# A nanobody against the protease Prp

The binder covers a patch of Prp, a ribosomal processing cysteine protease from Spirochaetales, made up of one face of a glutamate-rich helix, a short loop containing a proline, and the strand that follows. All structures and effects on binding described here come from prediction, and none from experiment.

Target sequence: MIQAEVVLDGGLLKSCRVQGHAGSGPKGSDIVCAAVSVLSRTVLRTLSRREGITVRSEAPERGILLLEAEGIGGSREFLAAAGAFLCEGLLSVAEEYPEFCQVTIERRN

Starting nanobody: DVQLQESGGGLVQAGGSLRLSCAASGSSLSDYRIGWWRQAPGKEREFVARIRSDGSTKLADSVKGRFTISIDSAENTLALQMNRLKPEDTAVYYCFALRNRRYWGQGTQVTVSS

In silico complex, binder last:
Amino acid sequence: MIQAEVVLDGGLLKSCRVQGHAGSGPKGSDIVCAAVSVLSRTVLRTLSRREGITVRSEAPERGILLLEAEGIGGSREFLAAAGAFLCEGLLSVAEEYPEFCQVTIERRN
Amino acid sequence: DVQLQESGGGLVQAGGSLRLSCAASGSSLSDYRIGWWRQAPGKEREFVARIRSDGSTKLADSVKGRFTISIDSAENTLALQMNRLKPEDTAVYYCFALRNRRYWGQGTQVTVSS
């Protein structure tokens, strides 16, 4: 089971935590792990290159990622778009593979 | 949060029809990605059908032409019309909803006798 937890604060991506790995089934588990990893790491790399966005990340284990982000000024719109993209991608994986991928999105003011 | 309750399952002869219903409470289904899944004994839960907010549908190849998924927004219910049932359709059928997290109903048993 891959678990992805996303926090949006005022519509801005605040954090994303990805942990676990897909179950023992070869067909669903590899696909989910790959999809979530590429999606979350691509968002991390994209945000890391953007001026006005501060990103912290930890990846101590395979398939585990914690990223935290903040943005200032004009970069906030980019951070909101990245958050929306990340959530849509994660929800699409969870819709296709609901037994291997669980997504939780917390929306704060 | 949404709570999901399936109904309409039962025993039916091969070639027969059943209509499953999923009643939702707590939130409007129109805000969710929704569909039907099933689990036969000793098998993994498998996709049956989904419907999107724009009305587009997708069905598993094994049920295309036989099953129809629909939503009644006014009654906040999701339906699965199952025609020309086969013994292979025997399973527990689950209603599924996804928005901020996933939700499953408790399931309804469908048994198709030959």

Residues are numbered sequentially along each chain, with no antibody numbering scheme. On the target, the helical part of the site runs from E88 to E96, the loop from P98 to F100, and the strand from C101 to I105. Every change is made in the binder, and each design is built from and compared with the baseline, the best design so far.

1. The first design is R33->I/R52->L/N100->I. In the starting binder, R33 of CDR1 forms salt bridges with target E88 and E95, lies against L91 and E95, and hydrogen bonds to S92. R52 of CDR2 also pairs with E95, while N100 of CDR3 makes a backbone-to-backbone hydrogen bond with target I105. Predicted binding is far weaker, and the binder cannot be placed reliably. Stripping two positive charges from opposite an acidic helix is a likely cause, though the three changes cannot be separated.

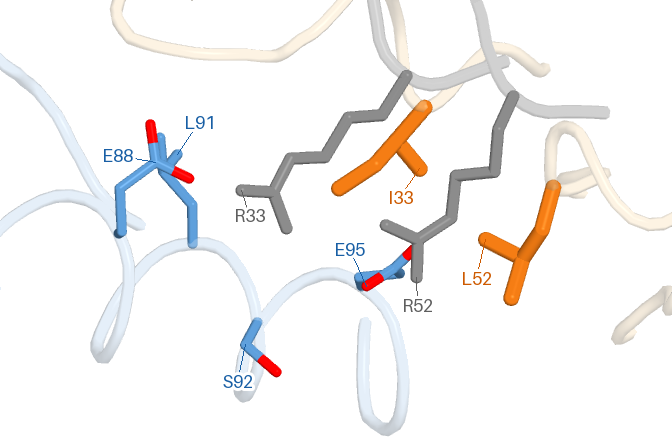
R33->I and R52->L near target E88, L91, S92 and E95, with old side chains in gray, new ones in orange and target residues in blue. Each close-up shows one of several predicted models, with close polar atoms joined by dashes; the text goes by what most predictions agree on, which may be fewer bonds.

2. Next comes R50->Q/F96->I/R101->T. R50 of CDR2 forms salt bridges with target E95 and E96. In CDR3, F96 rests on target P98 and R101 only grazes V103. The combination is computed to be strongly unfavorable, with no dependable binding pose. Glutamine cannot form a salt bridge and isoleucine has no flat ring to lay against proline, so either loss could contribute.

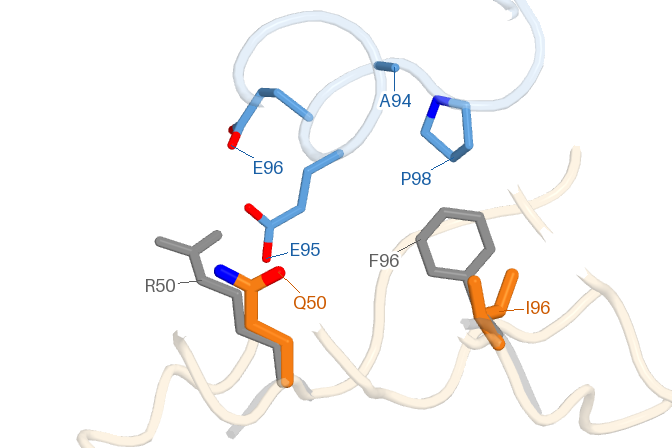
R50->Q and F96->I, overlaid on the baseline pose, with target A94, E95, E96 and P98.

3. R33->K/R50->K/R101->Y replaces two arginines paired with the target's helix glutamates, along with the one that brushes V103. The modelled interaction gets much weaker, and the binder's position becomes uncertain. Lysine keeps the charge but lacks arginine's broad guanidinium group, which can donate hydrogen bonds in several directions. Charge alone may therefore be insufficient, although the tyrosine could also be responsible.

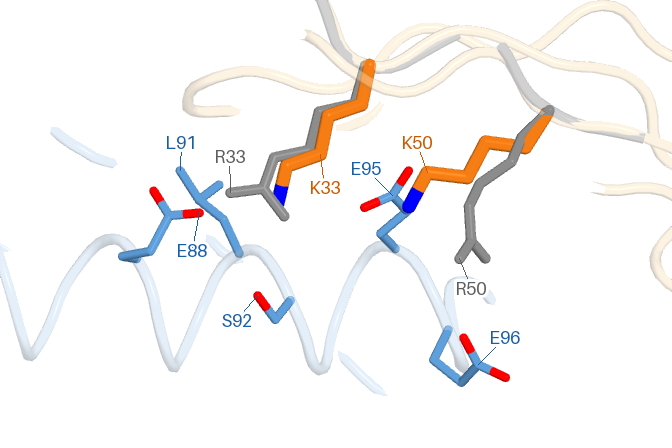
R33->K and R50->K, overlaid on the baseline pose, with target E88, L91, S92, E95 and E96.

4. L98->A shortens a CDR3 side chain that nestles against L91, A94 and E95 of the target helix. This single change is predicted to be very harmful, and no convincing complex emerges. Leucine probably covers a small nonpolar patch among the glutamates that alanine's methyl group cannot reach.

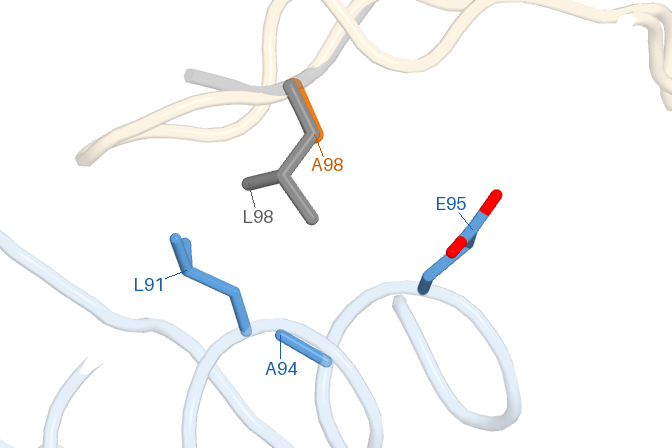
L98->A, overlaid on the baseline pose, with target L91, A94 and E95.

5. F96->L/R99->L/R101->L puts three leucines into CDR3. F96 sits on target P98, whereas R99 has only marginal contact with L91 and I105, and R101 with V103. Predicted affinity is much lower, and the binder finds no reliable placement. F96 has the most substantial contact of the three, making its ring the natural suspect, but two positive charges disappear as well.

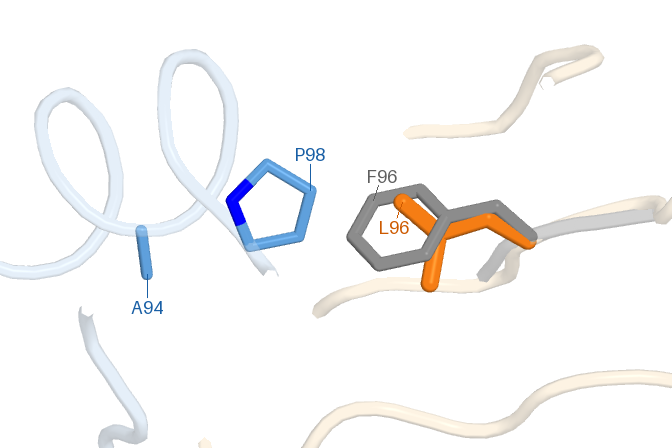
F96->L, overlaid on the baseline pose, with target A94 and P98.

6. N100->D alters the CDR3 residue whose backbone hydrogen bonds to I105 in the target strand. Predicted binding is stronger, and this design becomes the baseline. D100 keeps the backbone bond, packs against I105 and R107, and forms a salt bridge with R107. Elsewhere, binder R102 loses its hydrogen bond to target Q102. Aspartate is nearly the same shape as asparagine, so it plausibly adds a charge pair without disturbing the contact between the backbones.

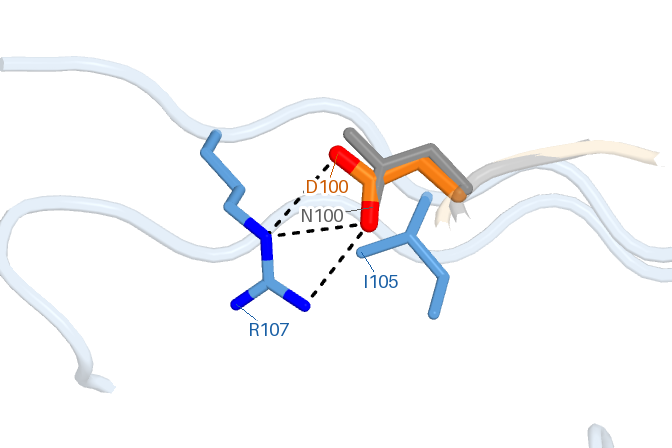
N100->D with target I105 and R107.

7. L98->R/D100->W/R102->H changes three CDR3 contacts: L98 on the target helix, D100 against I105 and R107, and R102, which hydrogen bonds to the backbone of target P98. The set is computed to be highly unfavorable and yields no trustworthy pose. It puts a charge on the patch formed by L91 and A94 and swaps the salt-bridging aspartate for a bulky ring. Either may matter, and the histidine's effect is unknown.

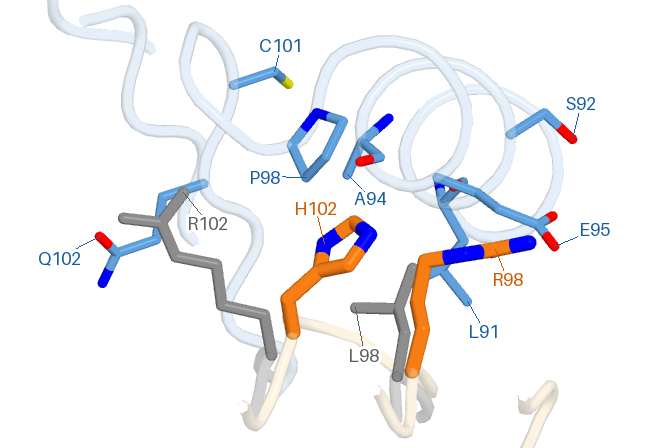
R102->H and L98->R, overlaid on the baseline pose, with target L91, S92, A94, E95, P98, C101 and Q102.

8. F96->G removes a side chain that, in the current baseline, touches both E95 and P98 of the target. The modelled interaction gets far weaker, leaving the binding pose unresolved. Because this change is made alone, it shows that the prediction depends on position 96. Aromatic rings stack well on proline, and glycine probably leaves a gap there while also loosening the base of CDR3.

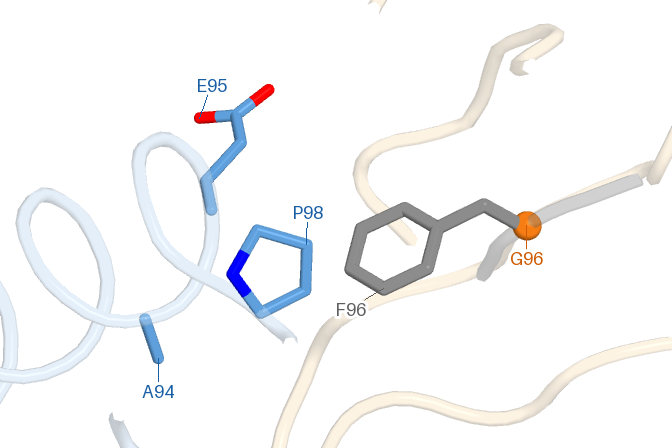
F96->G, overlaid on the baseline pose, with target A94, E95 and P98.

9. R99->L is now tested alone, at a CDR3 position that just brushes target L91 and I105. Predicted affinity is lower. The leucine makes the same faint contacts, binder R102 regains its hydrogen bond to target Q102, and framework residue E44 comes close to target E99. Repulsion between those glutamates may contribute in this design, but nothing at position 99 itself explains the result.

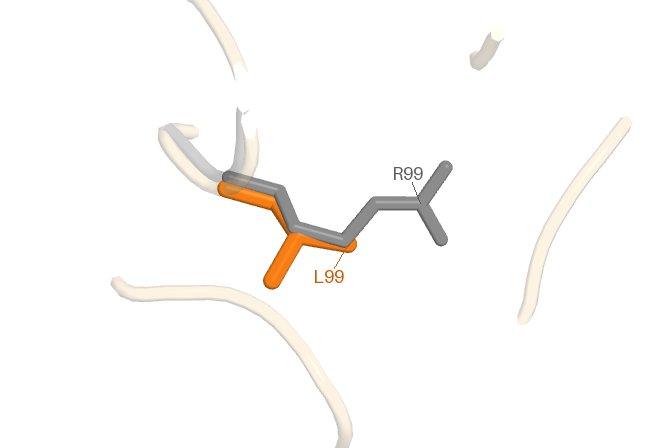
R99->L, with no target residue near enough to be drawn.

10. R99->L/D100->N/R102->Q combines that leucine with a return to asparagine and a shorter, neutral side chain at 102. In the baseline, R99 is peripheral, D100 engages target I105 and R107, and R102 bonds to the backbone of P98. Together the changes are predicted to be helpful, and all three are carried into the new baseline. L99 skims L91, N100 holds the backbone bond to I105 without the salt bridge to R107, and binder Q102 keeps the bond to P98. The contacts do not explain the gain. Since R99->L alone is computed to be unfavorable, one or both accompanying changes presumably make the difference.

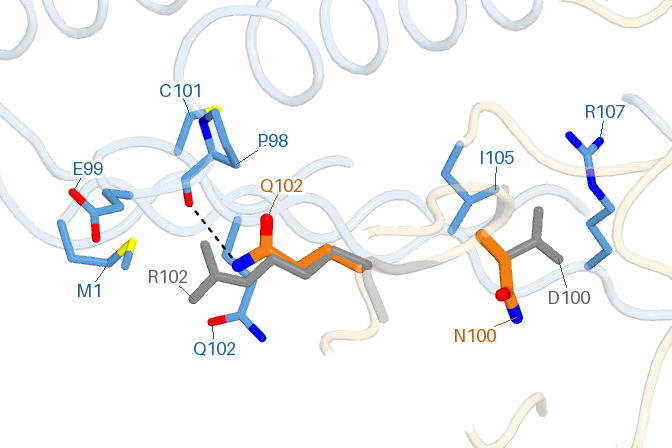
D100->N and R102->Q with target M1, P98, E99, C101, Q102, I105 and R107.

11. R33->I is made on its own, replacing the arginine that bridges target E88 and E95 and lies against L91. Predicted binding is much weaker, with no well-defined pose. Isoleucine offers a nonpolar surface but no partner for either glutamate, which suggests that packing alone cannot hold this position.

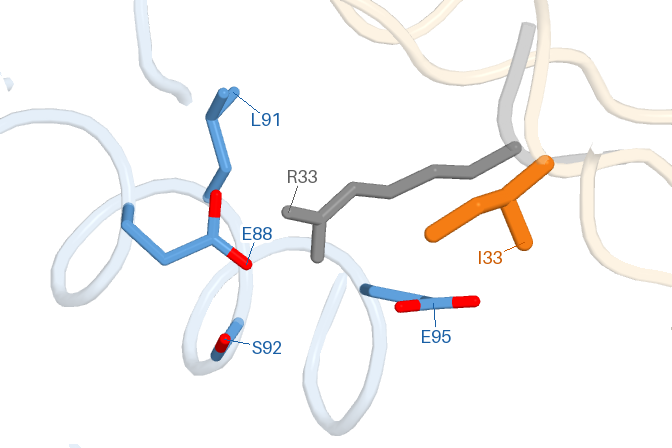
R33->I, overlaid on the baseline pose, with target E88, L91, S92 and E95.

12. L98->Y places an aromatic ring where leucine meets target L91, A94 and E95. The change is computed to be very unfavorable, and the binder is not placed with any certainty. With alanine also predicted to be harmful here, the patch seems to need a particular size and shape: tyrosine may be too long and rigid, and alanine too small.

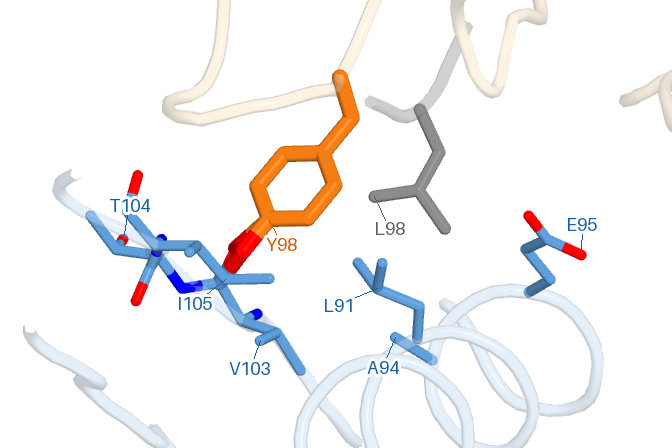
L98->Y with target L91, A94, E95, V103, T104 and I105.

13. R33->S puts a small polar residue in place of the arginine spanning target E88, L91 and E95. Predicted affinity is far lower. This time a pose is available to inspect: serine touches and hydrogen bonds to E95, and binder Q102 gains a bond to the backbone of target C101. Both salt bridges from position 33 and its contact with L91 are gone, however, and a short neutral side chain apparently cannot make up for them.

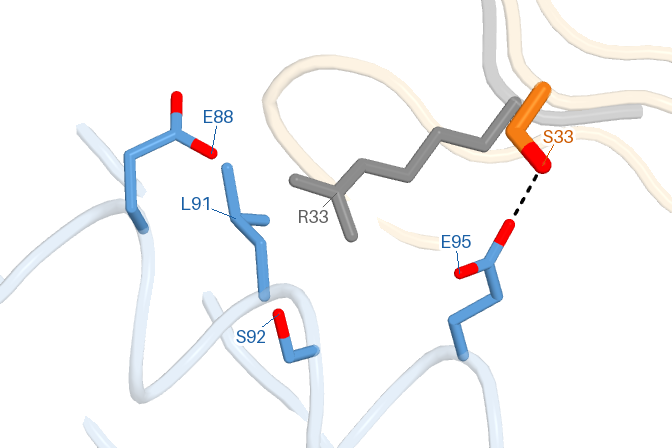
R33->S with target E88, L91, S92 and E95.

14. R33->W tries a large aromatic residue at the same site, where arginine pairs with target E88 and E95 and covers L91. The modelled interaction gets much weaker, and no credible pose remains. Tryptophan has bulk and a hydrogen bond donor but no charge. Taken with isoleucine and serine, it suggests that this site needs arginine's combination of reach and positive charge.

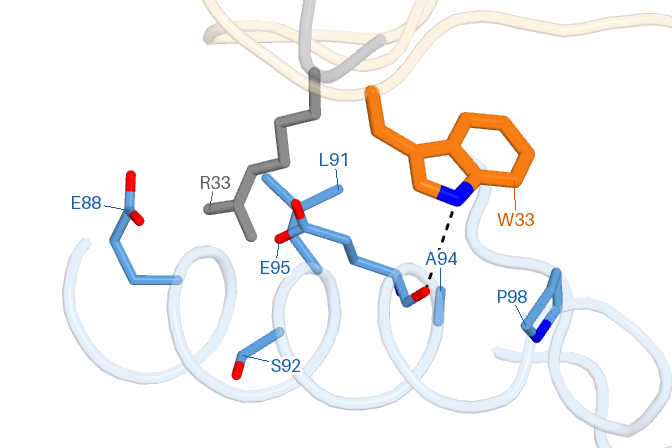
R33->W with target E88, L91, S92, A94, E95 and P98.

15. R50->K/R52->G/L98->I changes both CDR2 and CDR3. In this baseline R50 pairs with target E95, R52 hardly reaches it, and L98 lies on L91, A94 and E95. The combination is predicted to be very harmful. K50 keeps the salt bridge, G52 makes no consistent contact, and I98 touches L91 and A94 but not E95. Binder N100 gains a hydrogen bond to target R107, while binder Q102 trades its bond to the backbone of P98 for one to C101. Isoleucine's different branching may shift CDR3, but the CDR2 changes could equally be involved.

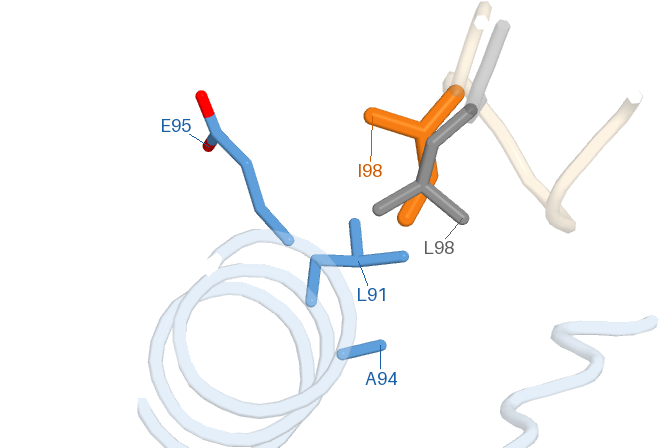
L98->I with target L91, A94 and E95.

16. F96->Y adds a hydroxyl to the ring that rests on target P98. Predicted binding is far weaker. Tyrosine still lies on P98 and adds a hydrogen bond to the backbone of target A94, while binder Q102 gains one to the backbone of C101. These contacts do not account for the loss. The hydroxyl may be costly to bury or may nudge the ring out of place, and extra hydrogen bonds need not mean higher predicted affinity.

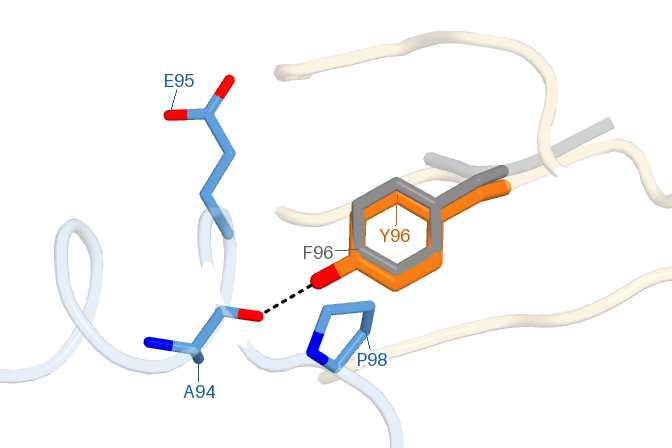
F96->Y with target A94, E95 and P98.

The best design overall is design 10. It differs from the start only by R99->L/R102->Q, because position 100 has returned to asparagine. Its predicted binding is far stronger than that of the starting nanobody, and confidence in the modelled interface is moderate.

Final nanobody: DVQLQESGGGLVQAGGSLRLSCAASGSSLSDYRIGWWRQAPGKEREFVARIRSDGSTKLADSVKGRFTISIDSAENTLALQMNRLKPEDTAVYYCFALLNRQYWGQGTQVTVSS

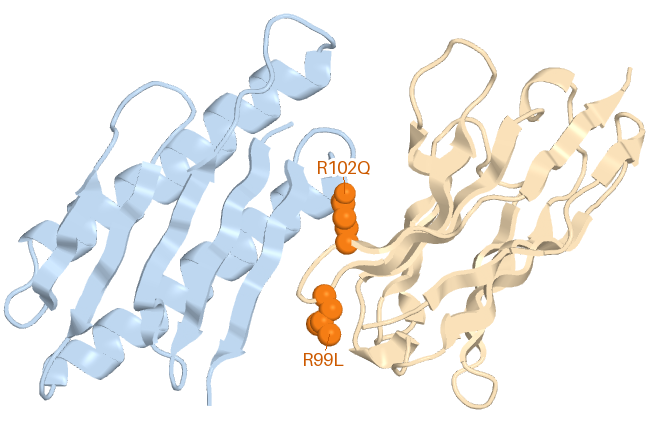
The whole final complex, with the target in pale blue, the binder in pale orange and the side chains that differ from the start as orange spheres.

Against the target helix, the predictions favor arginine at binder position 33, reaching both E88 and E95, and leucine at 98, fitted against L91, A94 and E95. R50 supplies another salt bridge to E95, although it is never changed alone. At the target loop they favor phenylalanine at 96 on P98, which is also covered by the untested framework residues W37 and W104, while framework R45 contacts E99.

Along the target strand, the favored designs share a backbone hydrogen bond from position 100 to I105. Asparagine and aspartate both support it, and the salt bridge to R107 is optional. The best design pairs N100 with leucine at 99 and a glutamine at 102 that bonds to the backbone of target P98, and these are best kept as a set. The predictions argue against neutral replacements for R33, smaller or bulkier residues in place of L98, and either removing the ring of F96 or adding a hydroxyl to it.